# Substitutions in a minibinder against an Actinomycetes Nudix hydrolase domain-containing protein

The target is a Nudix hydrolase domain-containing protein from Actinomycetes.

Target sequence: MSTYVFDTKHDRYPLAVHIFLVRRERTLLMRRAGSGYADGQLGLPAGHVDLGETPTACAVREAEEELGISLQHADLMPGTTWFRMSQEPRVDIFFTAATWHGTPKIHEPRKCTELVWADPAQLPSDALEFLGVAWNDIHNGRILREYGFATTSA

Starting binder sequence: HHRSDNSGLSPEERARRYRELAEETRRQVHEILEQARELARTRGERGRELLAKVEILAEVIFELIERNGSMVFIRFRLNAAKHALASVA

The two are predicted to dock like this:
């Protein structure tokens, strides 16, 4: 790999990060707005990995952009990684963090109308359904899931 | 409903297992604090930042144990402390 990369017939997928920011026994959820997808539901701080960006750099950037908080790379713990069927197949990387600098505030009011601290084991009924599954995967040490595909294997 | 989180254990057995895990967690937290204090003496600002982080995590762990809080969140913070320690050590 040191010299160059050959173009191949392999598919490409959207890559996004999600962050469980954990304060005591709660995690931070954000009410979605203005996106045209799942608006009005609660989701995690999240975003797509930009060109030339690593997943941890993306998580740090999104936390600052969406919430105005500062995460260090060392604060981000790997949680679980999903290959998830949504409108198209995608890769979702879920991080957790127990420490950060600053108090979360809505920095993008066109995209987020509310911040809610919730028990991730008992999420509000208007939270995105897959968040509880992701949290359980993290707690149970499941590092990979293929979510939303028609498979009969456990 | 998933299965009771008891796995068939009696309330008394669950309480005993919780106390055993809490005791082991306290021991590990004290070991991590000791290591972080050494790094604070030897690694400058990085070591002092590590110690501050570990102290915050430890405080929450001990508080949760004191009030019989969720072992999920206790373990989560123990792992965060180990992760932070590894990033400097």
């Amino acid at each position: 790999m040191s010299t160059y990369v050959f173009d191949t017939k392999h598919d490409r997928y959207p890559l996004a990060v999600h962050i469980f920011l954990v304060r005591r026994e709660r995690t931070l959820l954000m009410r979605r707005a203005g996106s045209g997808y799942a608006d009005g539901q609660l989701g995690l701080p999240a975003g797509h990995v930009d060109l030339g960006e690593t997943p941890t750099a993306c998580a740090v950037r999104e936390a600052e952009e969406e919430l105005g908080i500062s995460l260090q790379h060392a604060d981000l713990m790997p949680g679980t990684t999903w290959f998830r069927m949504s409108q198209e197949p995608r890769v979702d990387i879920f991080f957790t963090a127990a420490t950060w600098h600053g108090t979360p505030k809505i920095h993008e009011p066109r995209k987020c109308t509310e911040l809610v601290w919730a028990d991730p084991a008992q999420l509000p009924s208007d939270a995105l359904e897959f968040l509880g599954v992701a949290w359980n995967d993290i707690h149970n040490g499941r590092i990979l899931r293929e979510y939303g595909f028609a498979t009969t294997s456990a | 409903h998933h299965r009771s989180d008891n796995s068939g254990l009696s309330p008394e057995e669950r309480a005993r297992r919780y106390r055993e895990l809490a005791e082991e967690t306290r021991r590990q937290v004290h070991e991590i604090l000791e290591q972080a204090r050494e790094l604070a003496r030897t690694r400058g600002e990085r070591g002092r930042e590590l110690l501050a982080k570990v102290e915050i995590l430890a405080e929450v762990i001990f508080e949760l144990i004191e009030r019989n809080g969720s072992m999920v969140f206790i373990r989560f913070r123990l792992n965060a402390a180990k992760h932070a320690l590894a990033s400097v050590a």

All structures and substitution effects described here are computational predictions, not measurements.

## N68→G

The predicted binding verdict for N68→G in the binder is a worsening. N68 lies in a loop and has no consistent contact with the target, yet the mutant cannot be placed reliably. Glycine may loosen the link between helices 2 and 3. The starting design is retained.

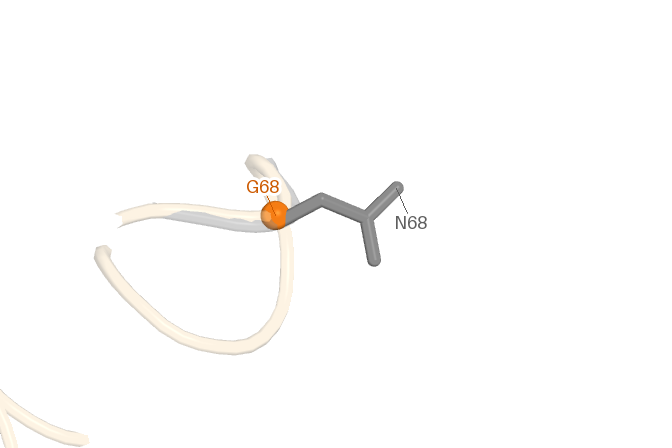
N68→G overlaid on the earlier pose, with the old side chain gray and the new residue orange; target residues, otherwise blue, are too distant to appear. Here and below, any dashes link polar atoms that lie close in one sampled model; the discussion ignores those that don't recur across predictions.

## F73→I/F76→Y

For F73→I/F76→Y, computed binding is weakened relative to the best design so far. In binder helix 3, F73 rests against target V22, E25, P120 and W135, and F76 against target V22, M77, T96 and A98. The mutant has no well-defined binding mode. Losing a ring or bringing a hydroxyl into this largely nonpolar patch could be responsible, and neither substitution is kept.

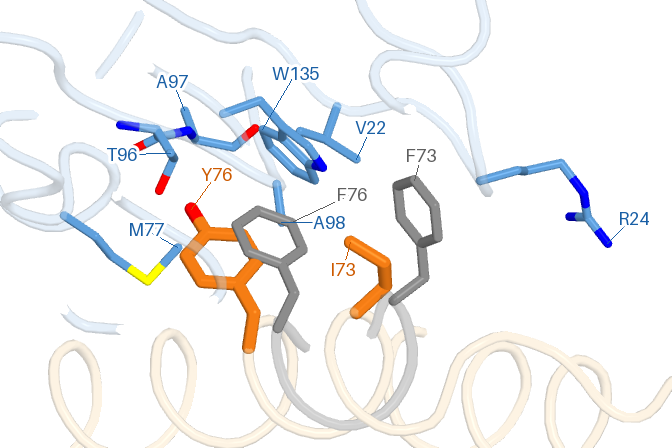
F73→I/F76→Y on the earlier pose, near target V22, M77, T96, A98 and W135.

## I56→R

The I56→R mutant's predicted engagement with the target likely intensifies, and by a large margin. Neither side chain at this helix 2 position makes a steady target contact, although binder V72 gains packing against target W135. The effect is presumably indirect, since the contacts hardly account for its size. R56 is carried forward.

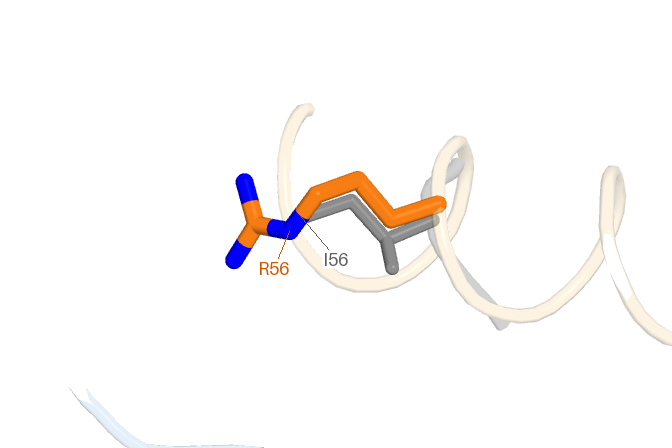
I56→R, with no target residue close enough to show.

## L21→F

With L21→F in the binder, the verdict is worse modelled binding. This helix 1 position has no persistent target contact before or after, but binder V72 loses its packing against target W135. The larger ring may shift the binder's helices relative to one another. L21 stays.

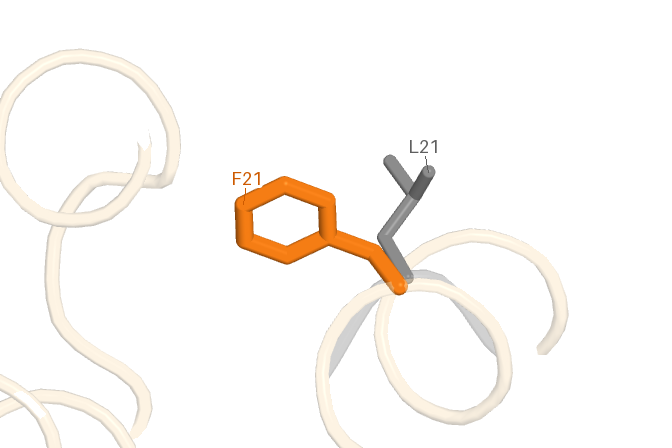
L21→F, with no target residue in range.

## V72→I/F76→L

For V72→I/F76→L, the prediction is improved binding relative to the best design so far. In helix 3, I72 keeps valine's contacts with target W135 and H139. Binder L76 still meets target V22 and T96, but exchanges M77 and A98 for W135. Binder H83 loses its hydrogen bonds to the backbone of target A74 and L76.

A better nonpolar fit around target W135 may outweigh these losses, although neither substitution can be credited alone. Both are carried forward alongside R56.

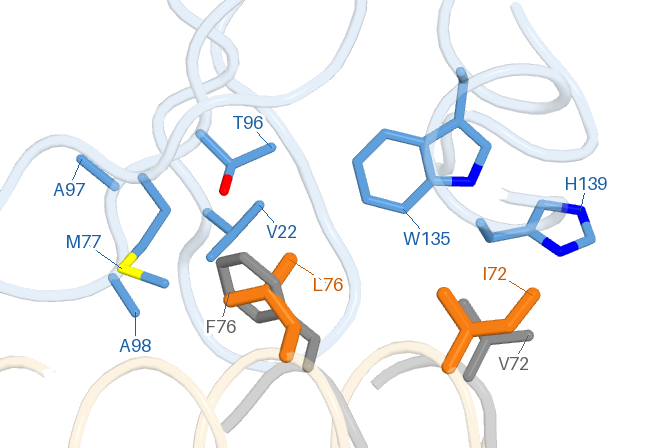
V72→I/F76→L among target V22, M77, T96, A98, W135 and H139.

## F73→E

The F73→E mutant's modelled engagement with the target likely fades sharply. The ring that covers target V22, E25, P120 and W135 is gone, and no reliable complex emerges. A carboxylate is probably costly to bury here and may also repel target E25. F73 is retained.

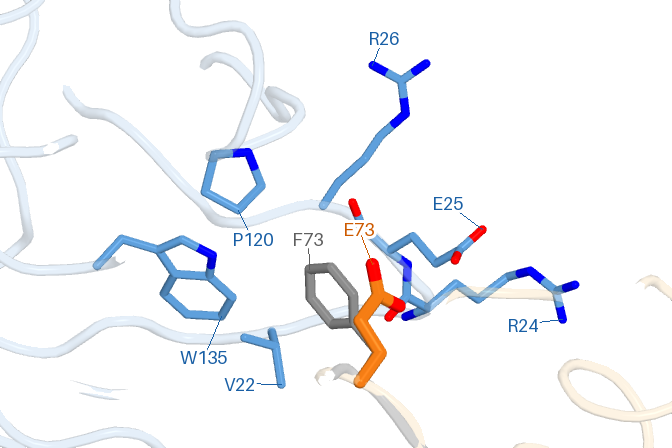
F73→E on the earlier pose, beside target V22, E25, P120 and W135.

## L76→N

The computed verdict on L76→N in the binder is much worse binding. Leucine sits against target V22, T96 and W135, whereas the mutant's placement is uncertain. Asparagine is similar in size, which suggests that the difficulty lies in burying its polar amide against nonpolar surfaces. Leucine stays.

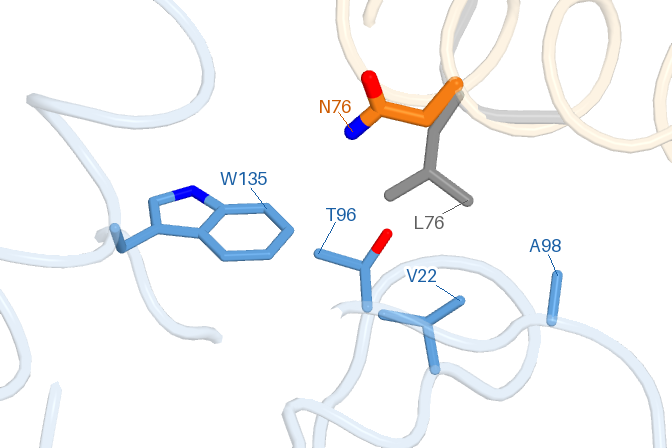
Binder L76→N on the earlier pose, with target V22, T96, A98 and W135.

## N79→Y/S87→I

For N79→Y/S87→I, predicted binding is greatly weakened relative to the best design so far. In helix 3, N79 only grazes target M77, and S87 only grazes target A74. Enlarging both leaves no dependable binding mode. Such light contacts do not explain the size of the loss, and the pair is dropped.

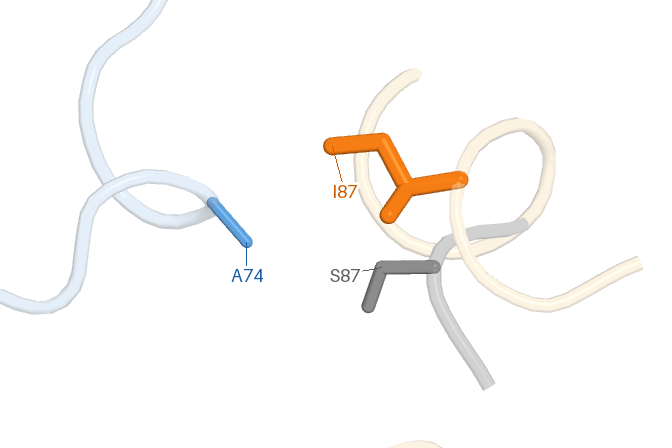
S87→I from the double mutant, next to target A74.

## E63→K

The E63→K mutant's engagement with the target is expected to fade markedly. E63 in helix 2 forms a salt bridge with target R24, and the mutant cannot be positioned with confidence. Lysine plausibly turns that attraction into repulsion. E63 is kept.

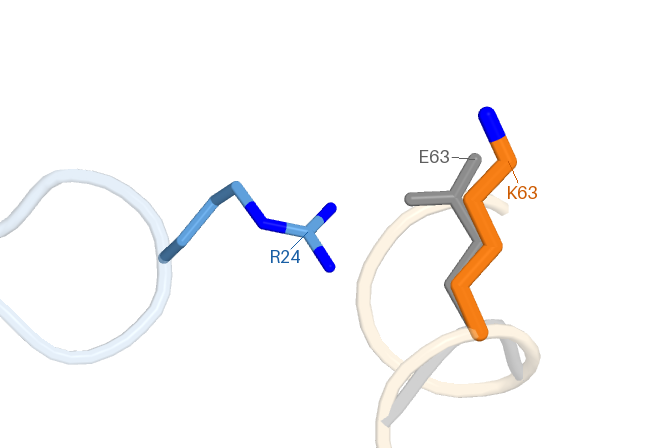
E63→K on the earlier pose, with target R24.

## I72→K

For I72→K in the binder, the modelled verdict is far worse binding. I72 lies against the rings of target W135 and H139, while the mutant has no settled position. A flexible, charged lysine probably covers these rings less well than a compact hydrophobic side chain. I72 remains.

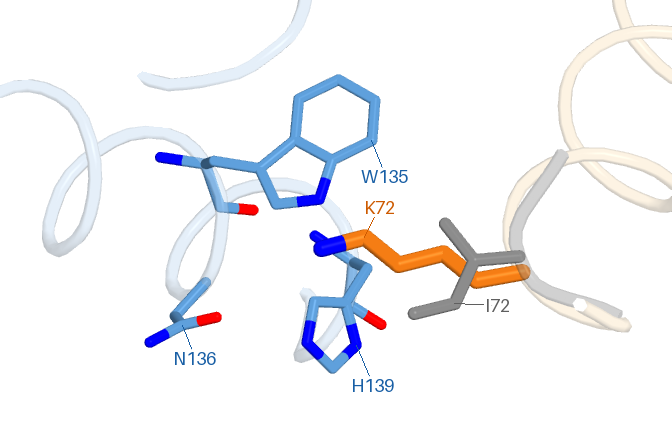
I72→K on the earlier pose, near target W135, N136 and H139.

## E63→N/S87→F

For E63→N/S87→F, the computed call is much weaker binding than in the best design so far. Asparagine lacks the charge that pairs with target R24, and phenylalanine adds bulk where serine just brushes target A74. No trustworthy arrangement results. Either substitution could be the cause, and both are discarded.

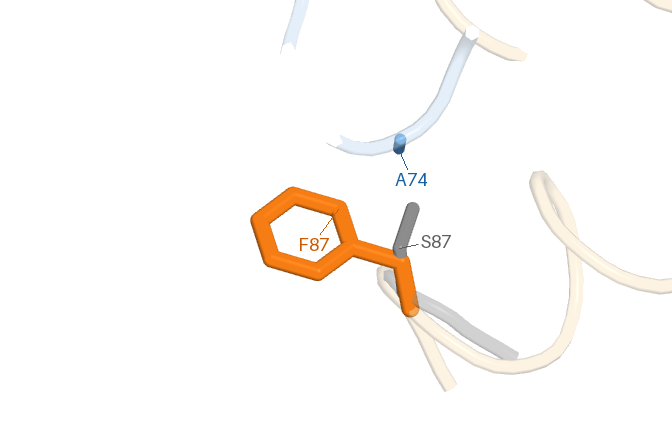
S87→F from the double mutant on the earlier pose, beside target A74.

## K53→L/R77→K

The K53→L/R77→K mutant's predicted engagement with the target likely falls steeply. K53 in helix 2 forms a hydrogen bond with target Q72 and a salt bridge with target D75, and leans on target T99. R77 in helix 3 lies along target R24 and hydrogen-bonds to its backbone.

The mutant's binding mode is unresolved. Leucine cannot supply the polar contacts of K53, and lysine keeps the charge of R77 but not its reach or flat guanidinium group. Either loss may matter, and neither substitution is kept.

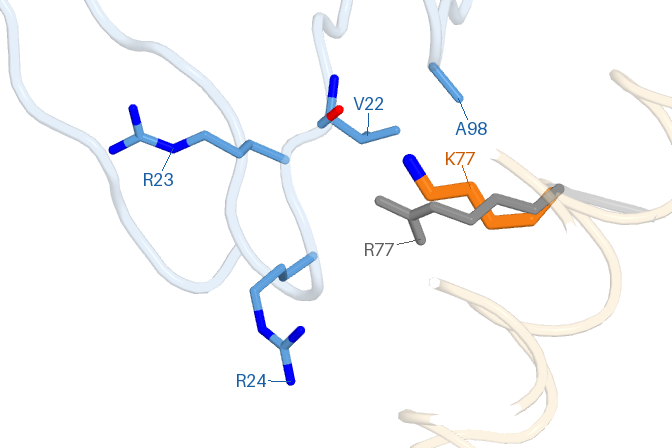
R77→K from the double mutant on the earlier pose, with target V22, R23, R24 and A98.

## E49→F/E63→V

The verdict for E49→F/E63→V in the binder is a large decline in predicted binding. In helix 2, E49 scarcely reaches target Q72, while E63 pairs with target R24. The mutant cannot be located reliably on the target and is set aside. Loss of the salt bridge would fit the lysine, asparagine and valine results at position 63, although E49→F may also contribute.

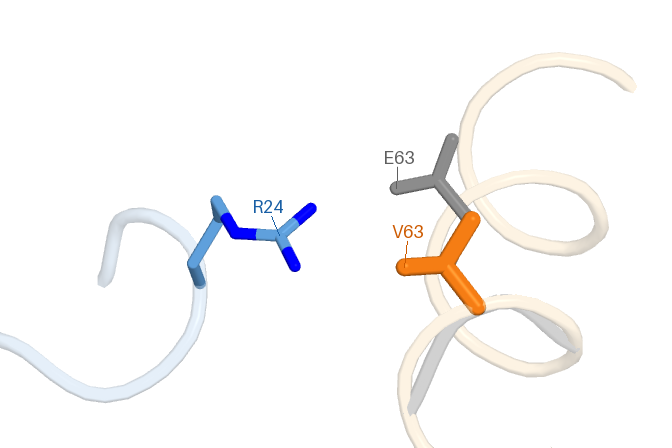
E63→V from the double mutant on the earlier pose, near target R24.

## R77→P

For R77→P, modelled binding is far weaker than in the best design so far. Proline cannot reproduce arginine's hydrogen bond to the backbone of target R24, and it probably distorts helix 3 as well. No clear bound arrangement is found, and the substitution is dropped.

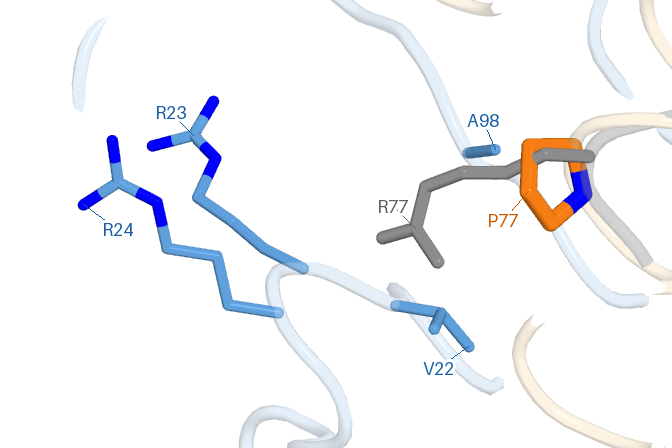
R77→P beside target V22, R23, R24 and A98.

## F73→I

The F73→I mutant's computed engagement with the target likely diminishes greatly. Made alone, this substitution is enough to leave the placement uncertain. Isoleucine is hydrophobic, but its short, branched shape probably cannot span target V22, E25, P120 and W135 as the ring does. F73 stays.

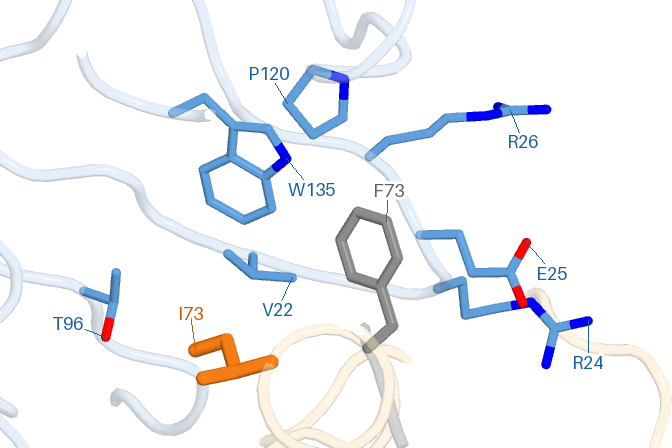
F73→I among target V22, E25, T96, P120 and W135.

## F73→M

With F73→M in the binder, the predicted verdict is much worse binding. Methionine is longer and more flexible than isoleucine, yet it too yields no convincing complex. Together with the glutamate result, this suggests that the site around target V22, P120 and W135 prefers a broad aromatic face. Phenylalanine is again retained.

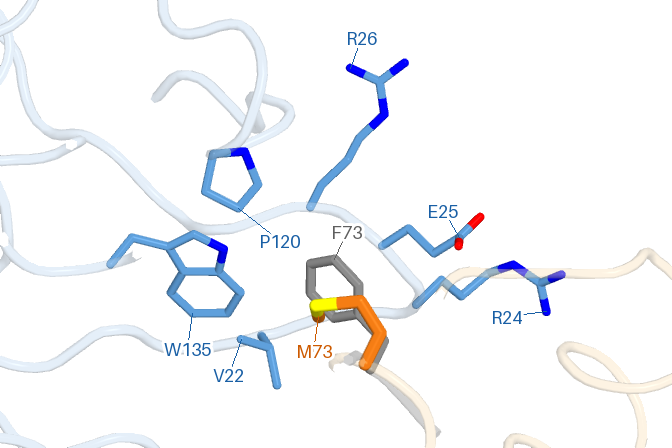
F73→M on the earlier pose, with target V22, E25, P120 and W135.

## R67→Y/N79→Y

For R67→Y/N79→Y, expected binding is greatly weakened relative to the best design so far. R67 in helix 2 sits near the like charge of target R24, whereas Y67 has no lasting target contact. Y79 packs against target M77, which asparagine hardly reaches, and binder L76 also gains contact with that methionine. Binder K53 loses its packing against target T99.

Several of these changes look favorable, so the contacts do not readily explain the result. N79→Y has now appeared in two much poorer mutants, but never alone. The pair is not kept.

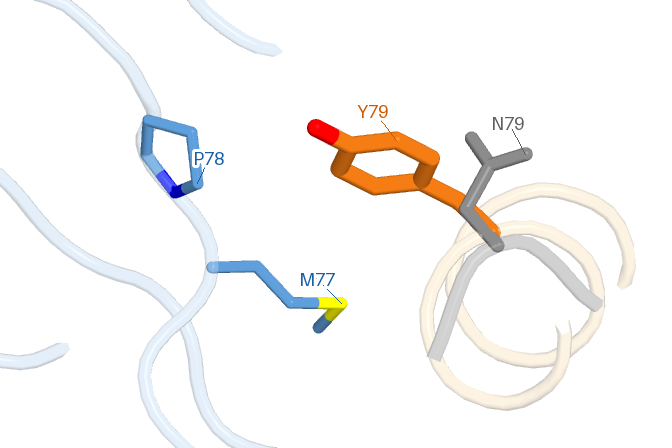
N79→Y from the double mutant, beside target M77 and P78.

## R77→Y

The R77→Y mutant's predicted engagement with the target likely intensifies. Tyrosine preserves arginine's packing and backbone hydrogen bond at target R24, adds a hydrogen bond to the backbone of target V22, and rests against target V22 and A98. Binder L76 gains contact with target M77, and binder H83 recovers its hydrogen bond to the backbone of target L76.

A ring tipped with a hydroxyl appears to suit a site where nonpolar side chains border exposed backbone, a combination that neither lysine nor proline offers. Y77 is adopted.

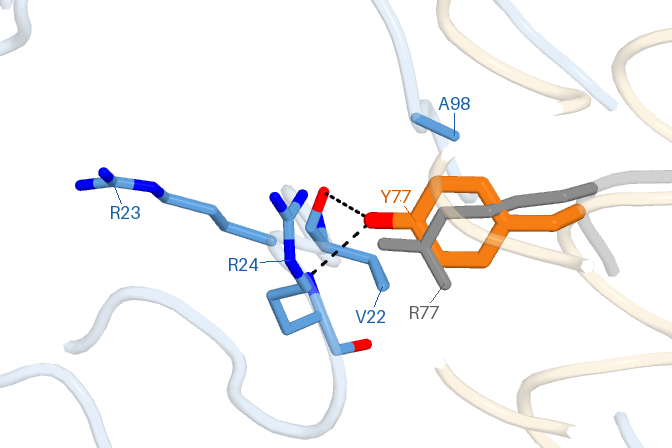
R77→Y with target V22, R23, R24 and A98.

## I56→R/V72→I/F76→L/R77→Y

The best design overall carries I56→R/V72→I/F76→L/R77→Y. Its predicted binding is far better than that of the starting design, and its interface is modelled with confidence.

Final binder sequence: HHRSDNSGLSPEERARRYRELAEETRRQVHEILEQARELARTRGERGRELLAKVERLAEVIFELIERNGSMIFIRLYLNAAKHALASVA

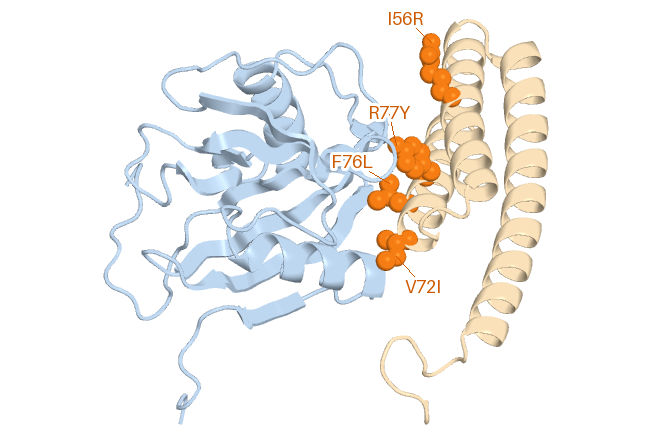
The whole final complex, with the target pale blue, the binder pale orange and the side chains that differ from the start as orange spheres.

## What the predictions favor for this target

The predictions favor a largely hydrophobic face on binder helix 3. Position 73 prefers phenylalanine, which in the final design contacts target V22, R24, E25, P120 and W135. Isoleucine at 72 and leucine at 76 are favored as a pair, with I72 ending up against target H139 and L76 against target V22, M77, T96 and W135. Position 77 does best with tyrosine, which combines packing with hydrogen bonds to the target backbone.

Polar contacts surround this face. An acidic side chain is favored at binder position 63, opposite target R24. In the final model, binder K53 pairs with target D75, binder R67 pairs with target E25, and binder H83 bonds to the backbone of target L76, although none of these is tested alone. Arginine at binder position 56 is strongly favored despite having no steady target contact, so positions outside the contact surface also deserve attention.

The predictions argue against charged or small polar side chains at binder positions 72, 73 and 76, nonaromatic replacements for F73, charge reversal at 63 and proline at 77. Away from the target, they disfavor glycine at 68 and phenylalanine at 21. Added bulk at 79 or 87 also warrants caution, although that evidence comes only from double mutants.